Side-chain edits in a nanobody directed at a DUF1840 domain-containing protein

The site on this DUF1840 domain-containing protein posed a problem of mixed chemistry. Its strands and loops placed nonpolar side chains among amides, acids and exposed backbone groups, and a binder covering such a surface has to displace water without leaving polar atoms unpaired.

Target sequence: MLVTFETQAHANITMFGEVAVTLLKLMGLSGTVPGALLAADVPAALERLRQAVAEQSDVPLDPAREPAAKDTGEERHVSLGHRALPLIKLLEDAAAAGQNVMWDNP

Starting nanobody (VHH) sequence: EVKLVESGGGLVQPGGSLRLSCAASGFTISDYLSGWYRQTPGKQRDLVADISPNGRPQYGDSVKGRFTISRDNTKNTVYLQMNSLKPEDTAVYYCAAVAVGDGGAIYWGQGTQVTVSS

Computed backbone of the complex, before any changes:
């Protein structure tokens, strides 16, 4: 399943639904699709997402941990940090322009 | 029953005007981010205009200054006044209402054709 985020202030971003739901929850939302954020609520959601990503980046990796045969959960966690960056930019542009954001299955 | 019913589409000359209406039943339209999208064959739907629960409008760049969205809460209806119409405005126009925050719902109208042609 794919989810597309839209705002007038930025090109559309499409991602896998599991990733989208996780990011929505990090923004402080329930993760339901479809949905919308009003322009007035975008800055708070952006800050919540930024904080969640920063907390992941601040955790030191265990240097003794082996990279092989890891659970998909840890790889997904690292990937979500990287996958959050395009949505952060979309939210930044929407907040700066005072524009609503919506998301839906394409 | 929840539904959105569009009206007001049709054929109009370049430079002309149309007014679209979207009447909601089964829910209160002013609780939703509601408005209009348009689609030409083979292309993705584009936002034309929406209006938030508190009445704040937002417009697509190609329609700013020509189109005006409004809402009449007593009639549970959203309107789109389209002025200075161009052939590029030709599309099927859909009314939509999107739940804000944790609502998880979107309602769509069936669409109304707008054709701008000499």
């Amino acid at each position: 399943m794919l989810v597309t985020f839209e705002t007038q202030a930025h090109a559309n971003i499409t991602m896998f639904g599991e990733v989208a739901v996780t990011l929505l929850k990090l923004m402080g939302l329930s993760g339901t699709v479809p949905g919308a954020l009003l322009a007035a609520d975008v800055p708070a959601a952006l800050e919540r997402l930024r904080q969640a990503v920063a907390e992941q980046s601040d955790v030191p990796l265990d240097p003794a941990r082996e990279p092989a045969a890891k659970d998909t959960g840890e790889e997904r966690h690292v990937s979500l940090g990287h996958r959050a960056l395009p949505l952060i930019k979309l939210l930044e542009d929407a907040a700066a322009a005072g524009q609503n954001v919506m998301w839906d299955n394409p | 029953e929840v539904k959105l019913v569009e009206s007001g589409g049709g054929l109009v000359q370049p430079g002309g005007s149309l007014r679209l209406s979207c009447a909601a039943s089964g829910f209160t339209i002013s609780d939703y981010l509601s408005g209009w999208y348009r689609q030409t064959p083979g292309k993705q739907r584009d936002l034309v205009a929406d209006i938030s629960p508190n009445g704040r409008p937002q417009y697509g760049d190609s329609v700013k200054g020509r189109f005006t969205i409004s809402r009449d809460n007593t009639k549970n209806t959203v309107y789109l006044q389209m002025n200075s119409l161009k052939p590029e405005d030709t599309a099927v126009y859909y009314c939509a209402a999107v739940a804000v925050g944790d609502g998880g719902a979107i309602y769509w109208g069936q669409g109304t054709q707008v054709t701008v042609s000499s």

All structures and binding effects described here were computed by structure prediction, and none was measured in a laboratory. Residues are numbered sequentially along each chain, not by an antibody scheme. Each edit was made to the nanobody in the working design, meaning the best design up to that point.

1. The edit was Q to N at position 58, in CDR2. Q58 lay against target Q99 and N100 and formed a hydrogen bond to the N100 backbone. This design outperformed the starting nanobody in silico and became the working design. N58 bonded to target Q99 instead, suggesting that the shorter amide also suited this polar loop.

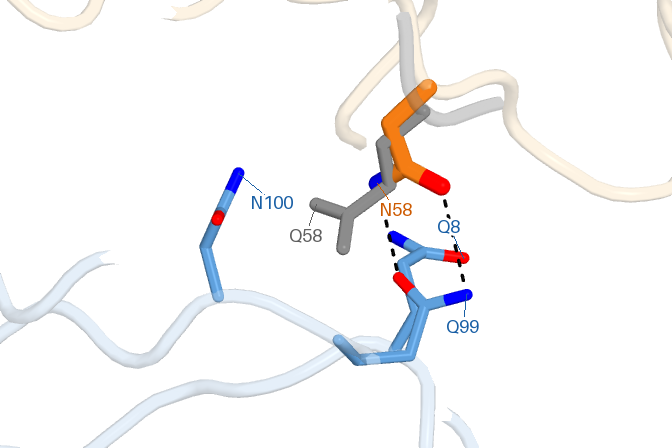
Q to N at position 58, with the old side chain in gray, the new one in orange, and target Q8, Q99 and N100 in blue. Each close-up shows one of several predicted models, with close polar atoms joined by dashes; only those that persist from model to model count as bonds in the text.

2. In CDR3, the edit was A to M at position 105, where alanine only grazed target P34. Predicted binding was much weaker than for the working design, and A105 stayed. The nanobody could no longer be placed reliably on the target, so no contacts explained the loss.

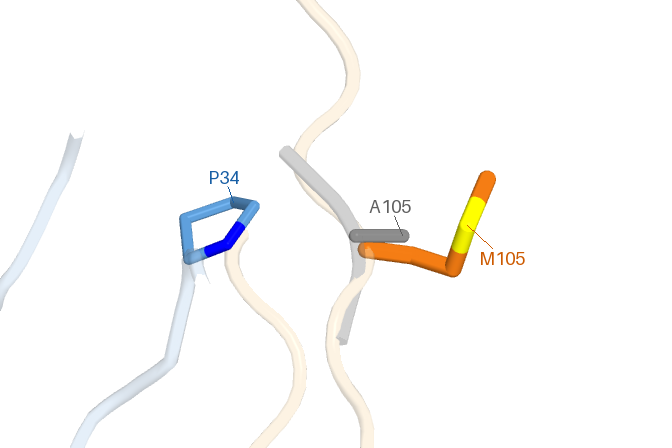
A to M at position 105, beside target P34.

3. The edit S to D at position 52 replaced a CDR2 serine in marginal contact with target L38. The predicted effect was positive, and D52 joined N58 in the working design. Aspartate rested more fully against L38. The closer fit may have helped, although contact with a nonpolar leucine gave no evident role to the charge.

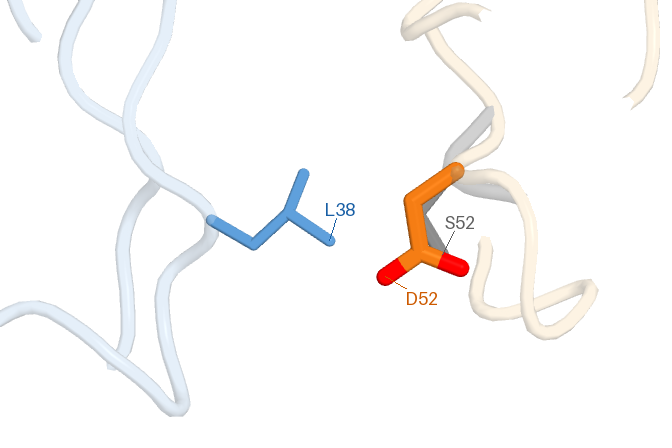
S to D at position 52, shown with target L38.

4. The edit N to Q at position 58 restored the original residue, now alongside D52. N58 had been hydrogen-bonded to target Q99. Predicted binding was essentially unchanged, and the working design kept N58. Glutamine regained its contacts with target Q99 and N100, including the backbone bond. Either amide apparently served in this background, so the earlier advantage of asparagine was not general.

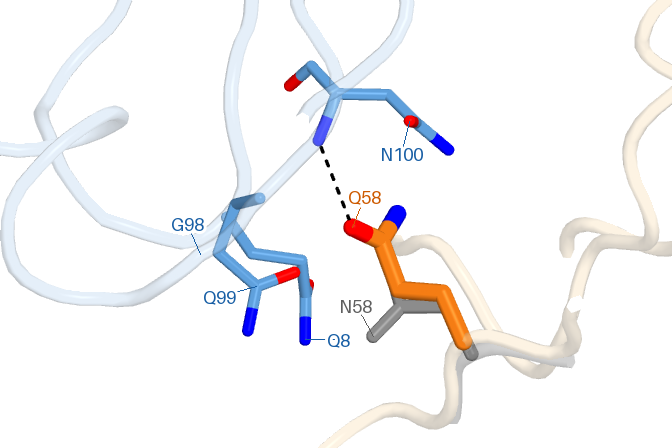
N to Q at position 58, near target Q8, G98, Q99 and N100.

5. The edit was P to W at position 53, a CDR2 residue that sat against target L38. The design underperformed the working design in silico by a wide margin and was set aside. Its binding geometry was uncertain. The large indole may not have fitted beside L38, or the loop may have needed the rigidity of proline.

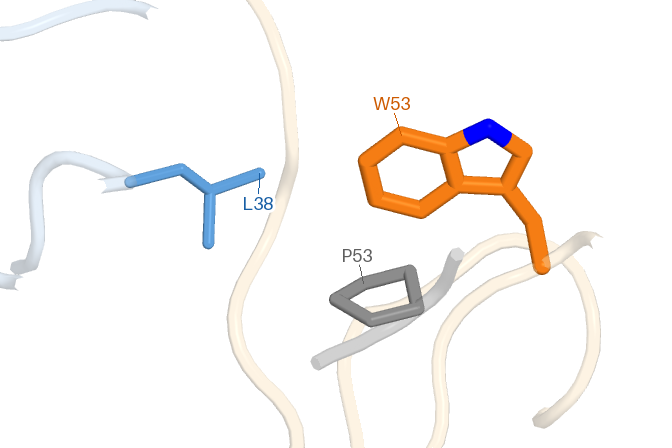
P to W at position 53, next to target L38.

6. In CDR3, the edit was A to E at position 99, whose backbone was hydrogen-bonded to that of target A36. The predicted effect was strongly negative, and A99 was retained. The backbone bond survived, but neighbouring binder V98 lost contact with A36. A longer, charged side chain may have disturbed how this stretch lay along the target strand.

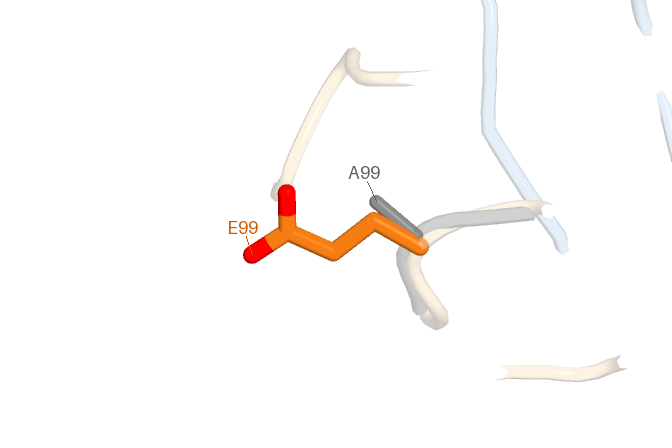
A to E at position 99, with no target residue near enough to be drawn.

7. The edit A to W at position 99 replaced the same alanine, the backbone partner of target A36. This design was expected to be a much weaker binder than the working design and was dropped. The backbone bond again persisted, leaving the loss unexplained by contacts. Taken with the glutamate result, it suggested little tolerance for bulk here, whether charged or aromatic.

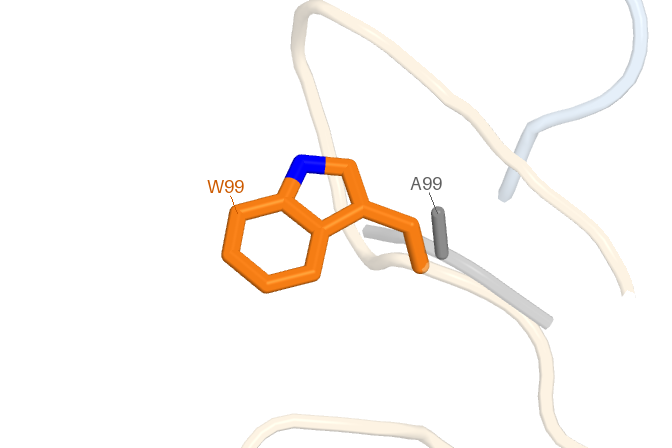
A to W at position 99, with no target residue within drawing range.

8. The edit was V to Y at position 98, where the CDR3 valine nestled against target G35, A36 and M102. Predicted binding was weaker, so the working design kept V98. Tyrosine held A36 and M102 but lost G35, while binder L33 gained contact with target M102. The compact valine probably matched the surface along the strand better than an aromatic ring did.

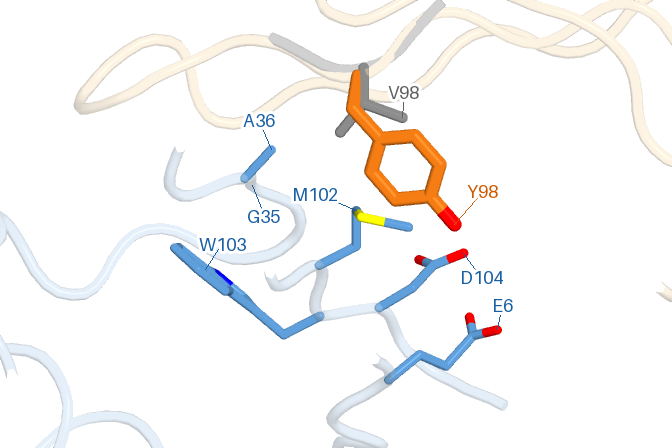
V to Y at position 98, among target E6, G35, A36, M102, W103 and D104.

9. In CDR1, the edit was L to I at position 33, where leucine touched target L38 and N100. The design underperformed heavily in silico and was not carried forward. No dependable arrangement of the complex emerged. Because the two residues are isomers, the likely cause was shape, as isoleucine branches closer to the backbone.

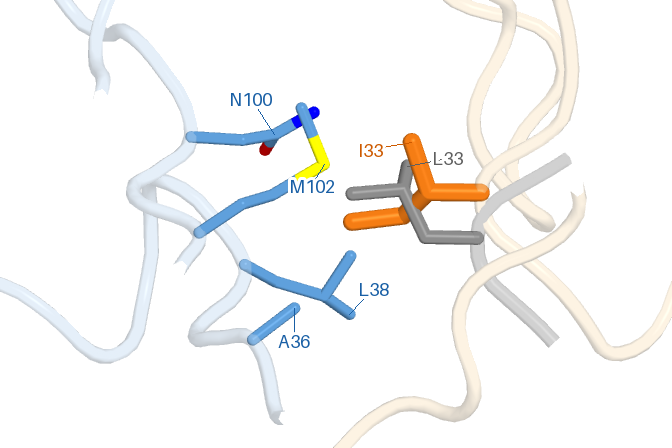
L to I at position 33, with target A36, L38, N100 and M102.

10. The edit G to T at position 104 replaced a CDR3 glycine that skimmed target T32, V33 and P34. The predicted effect was large and negative, and G104 remained. Threonine pressed against T32 but no longer reached the other residues. A side chain here may have crowded the target loop or restricted a backbone conformation available to glycine.

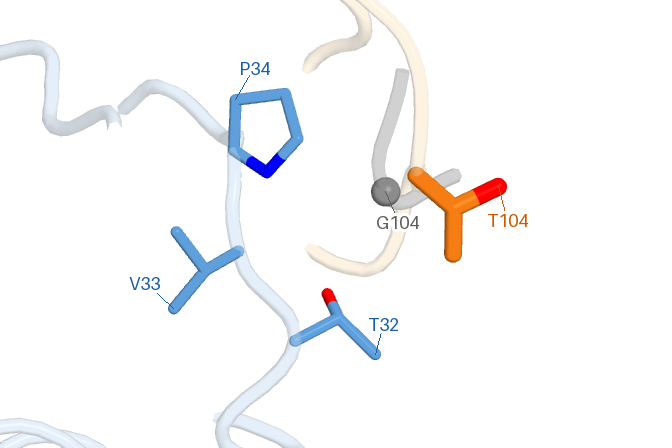
G to T at position 104, alongside target T32, V33 and P34.

11. The edit was G to E at position 104, again replacing the glycine in light contact with target T32, V33 and P34. Predicted binding was far weaker than for the working design, which stood unchanged. Glutamate leaned on T32, and binder Y37 gained contact with target M102. Similar outcomes from such different side chains pointed to the loss of glycine itself as the probable cause.

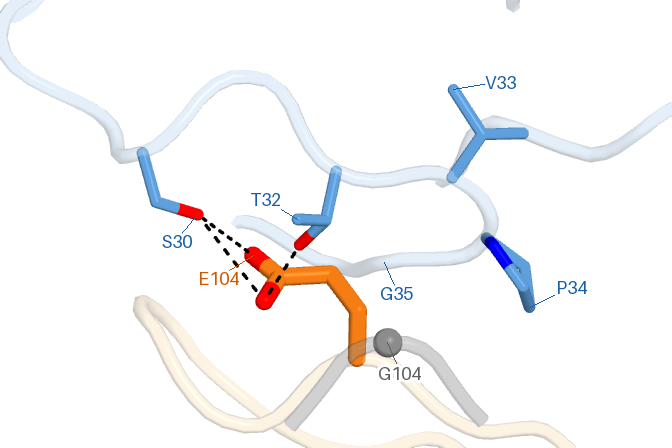
G to E at position 104, shown with target S30, T32, V33, P34 and G35.

12. The edit N to M at position 58 exchanged the amide bonded to target Q99 for a thioether. The design was expected to be a weaker binder, and N58 was kept. Methionine made only glancing contact with target A39, G98, Q99 and N100. Both asparagine and glutamine had formed hydrogen bonds here, so the position appeared to favor a polar group.

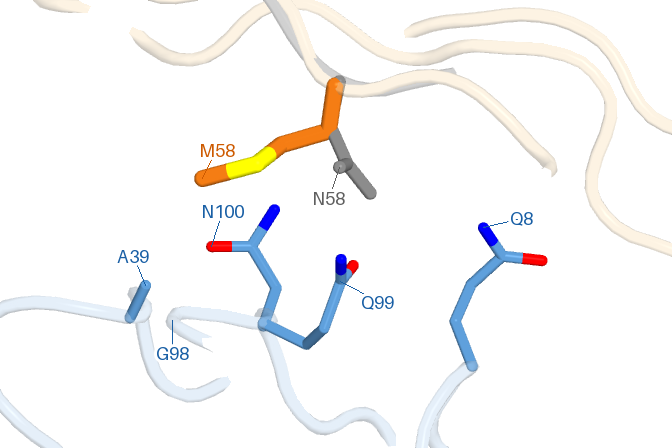
N to M at position 58, near target Q8, A39, G98, Q99 and N100.

13. The edit was L to N at position 33, the leucine lying against target L38 and N100. This design fell far short of the working design in predicted binding and was discarded. Its placement on the target was unresolved. Asparagine resembles leucine in branching but is smaller and polar, which suggested that nonpolar character mattered as well as shape.

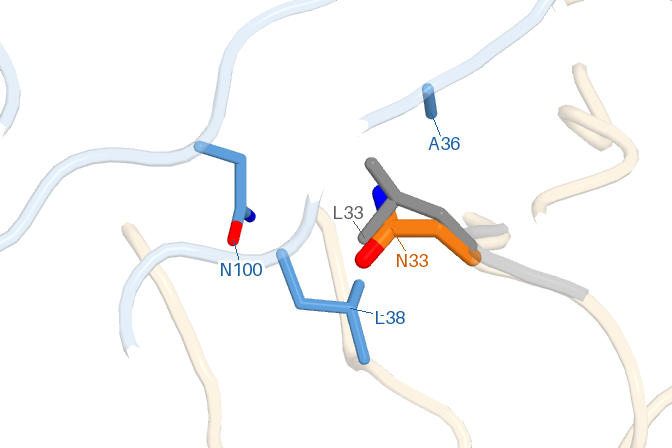
L to N at position 33, overlaid on the earlier design's pose, with target A36, L38 and N100.

14. In CDR3, the edit was I to R at position 106, where isoleucine contacted target P34. Predicted binding was stronger, and R106 entered the working design with D52 and N58. Arginine preserved the P34 contact and formed salt bridges with target E6 and D104, while binder L33 gained contact with target M102. Its aliphatic stem probably stood in for isoleucine, leaving the positive tip to pair with the acids.

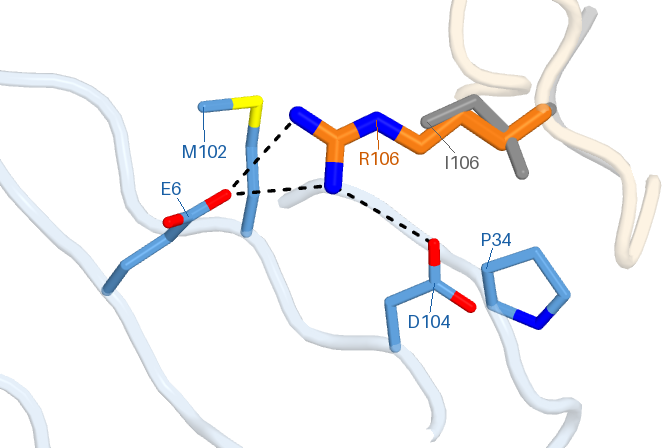
I to R at position 106, with target E6, P34, M102 and D104.

15. The edit V to W at position 100 enlarged a CDR3 residue that rested on target L38. The design greatly underperformed the new working design in silico, and V100 stayed. No trustworthy binding mode was obtained. As at binder position 53, the space around L38 may have been too limited for tryptophan.

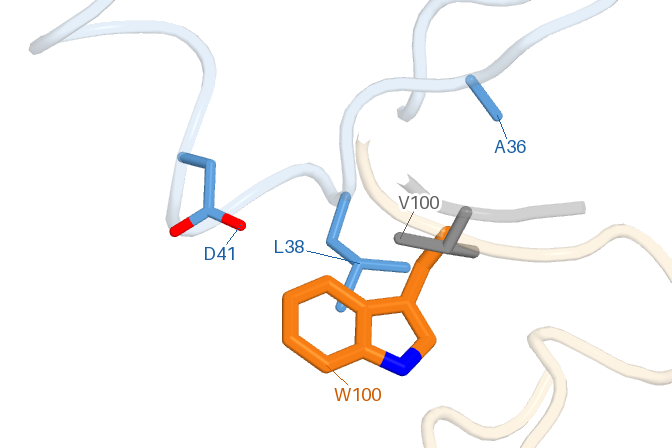
V to W at position 100, beside target A36, L38 and D41.

16. The edit was L to K at position 33, where leucine now touched target M102 as well as L38 and N100. The predicted effect was sharply negative, and the edit was not kept. The complex was too uncertain for contacts to be assigned. Burying a charged amine near target leucine and methionine would plausibly have been costly.

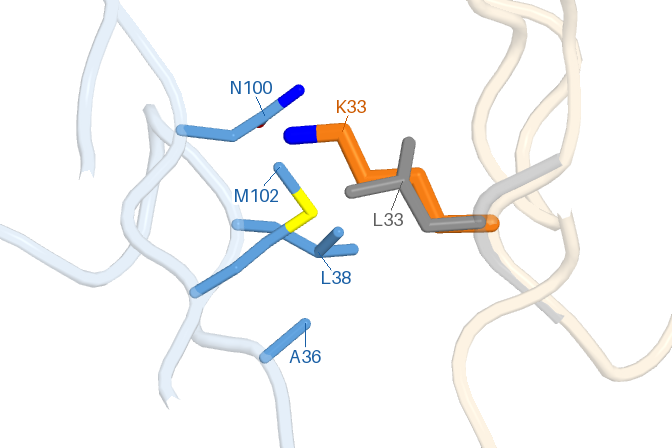
L to K at position 33, superimposed on the earlier design's pose, with target A36, L38, N100 and M102.

17. In CDR2, the edit was R to L at position 56, whose arginine formed a hydrogen bond to the backbone of target G98. The predicted effect was about neutral, and the working design retained R56. Leucine made no persistent contact with the target, which implied that the arginine's bond contributed little.

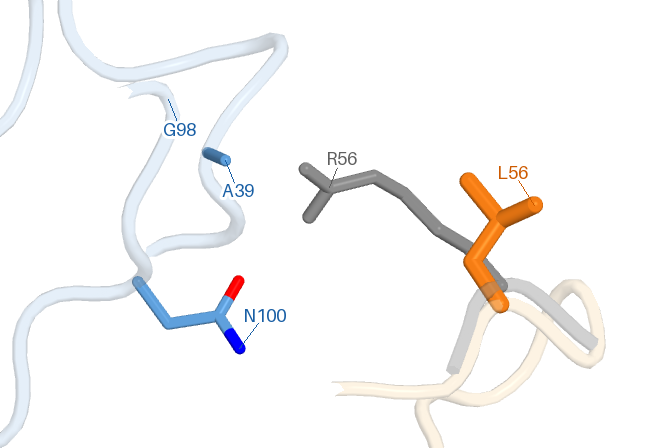
R to L at position 56, near target A39, G98 and N100.

18. The edit L to I at position 33 was repeated, now with R106 present and the leucine contacting target L38, N100 and M102. The design was expected to be a far weaker binder, so L33 remained. This time isoleucine could be placed, touching L38 and N100 but not M102. Its branching probably gave a poorer fit, although the M102 contact could not be the whole explanation, since the leucine replaced in design 9 had lacked it.

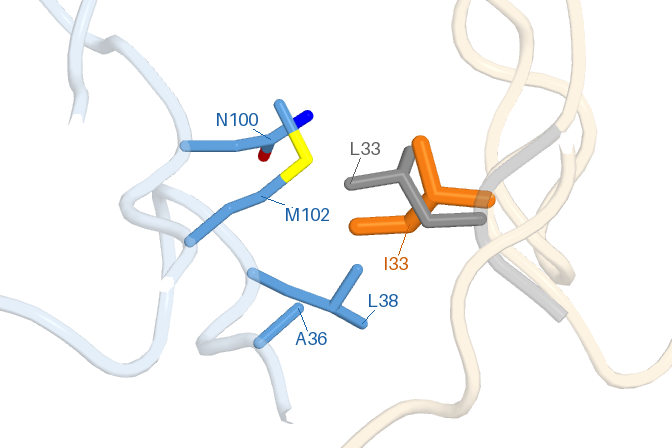
L to I at position 33, among target A36, L38, N100 and M102.

19. The edit was L to T at position 33, replacing the same neighbour of target L38, N100 and M102. Predicted binding was much weaker, and the working design was left as it was. The nanobody's position on the target was poorly defined. Threonine is polar and branches near the backbone, so it may have combined the drawbacks of asparagine and isoleucine.

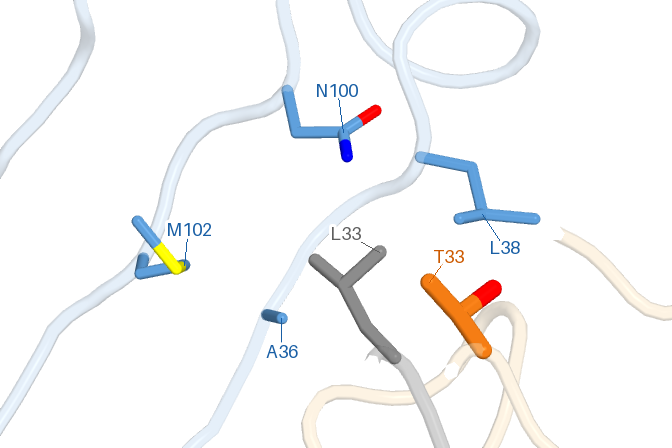
L to T at position 33, shown with target A36, L38, N100 and M102.

The best design overall was design 14, which carried S to D at position 52, Q to N at position 58 and I to R at position 106. It far outperformed the starting nanobody in silico, and its interface was predicted with confidence.

Final nanobody sequence: EVKLVESGGGLVQPGGSLRLSCAASGFTISDYLSGWYRQTPGKQRDLVADIDPNGRPNYGDSVKGRFTISRDNTKNTVYLQMNSLKPEDTAVYYCAAVAVGDGGARYWGQGTQVTVSS

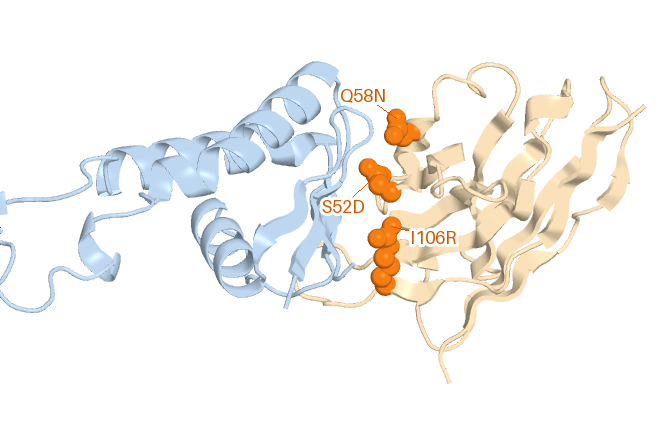
The whole final complex, with the target in pale blue, the binder in pale orange and the side chains that differ from the start as orange spheres.

Against this target, the predictions favored a closely fitted nonpolar core. Binder L33, P53 and V100 gathered around target L38, where D52 was preferred to serine, and L33 also reached target N100 and M102. Binder V98 covered target G35, A36 and M102, while the small A99 paired its backbone with that of A36. Leucine at position 33 was strongly preferred to every replacement tried, including its isomer.

Around that core, the predictions favored complementary polar groups: an arginine at position 106, long enough to cross target P34 and meet E6 and D104, and an amide at position 58, where the final asparagine bonded to target Q8 and Q99. Position 56 accepted leucine with little predicted change. Binder L47 touched target Q8 and binder D102 bonded to target S30, but neither was varied. The edits to avoid, by these predictions, were large aromatic residues at positions 53, 98, 99 and 100, glutamate at 99, methionine at 58 or 105, and replacement of L33 or G104.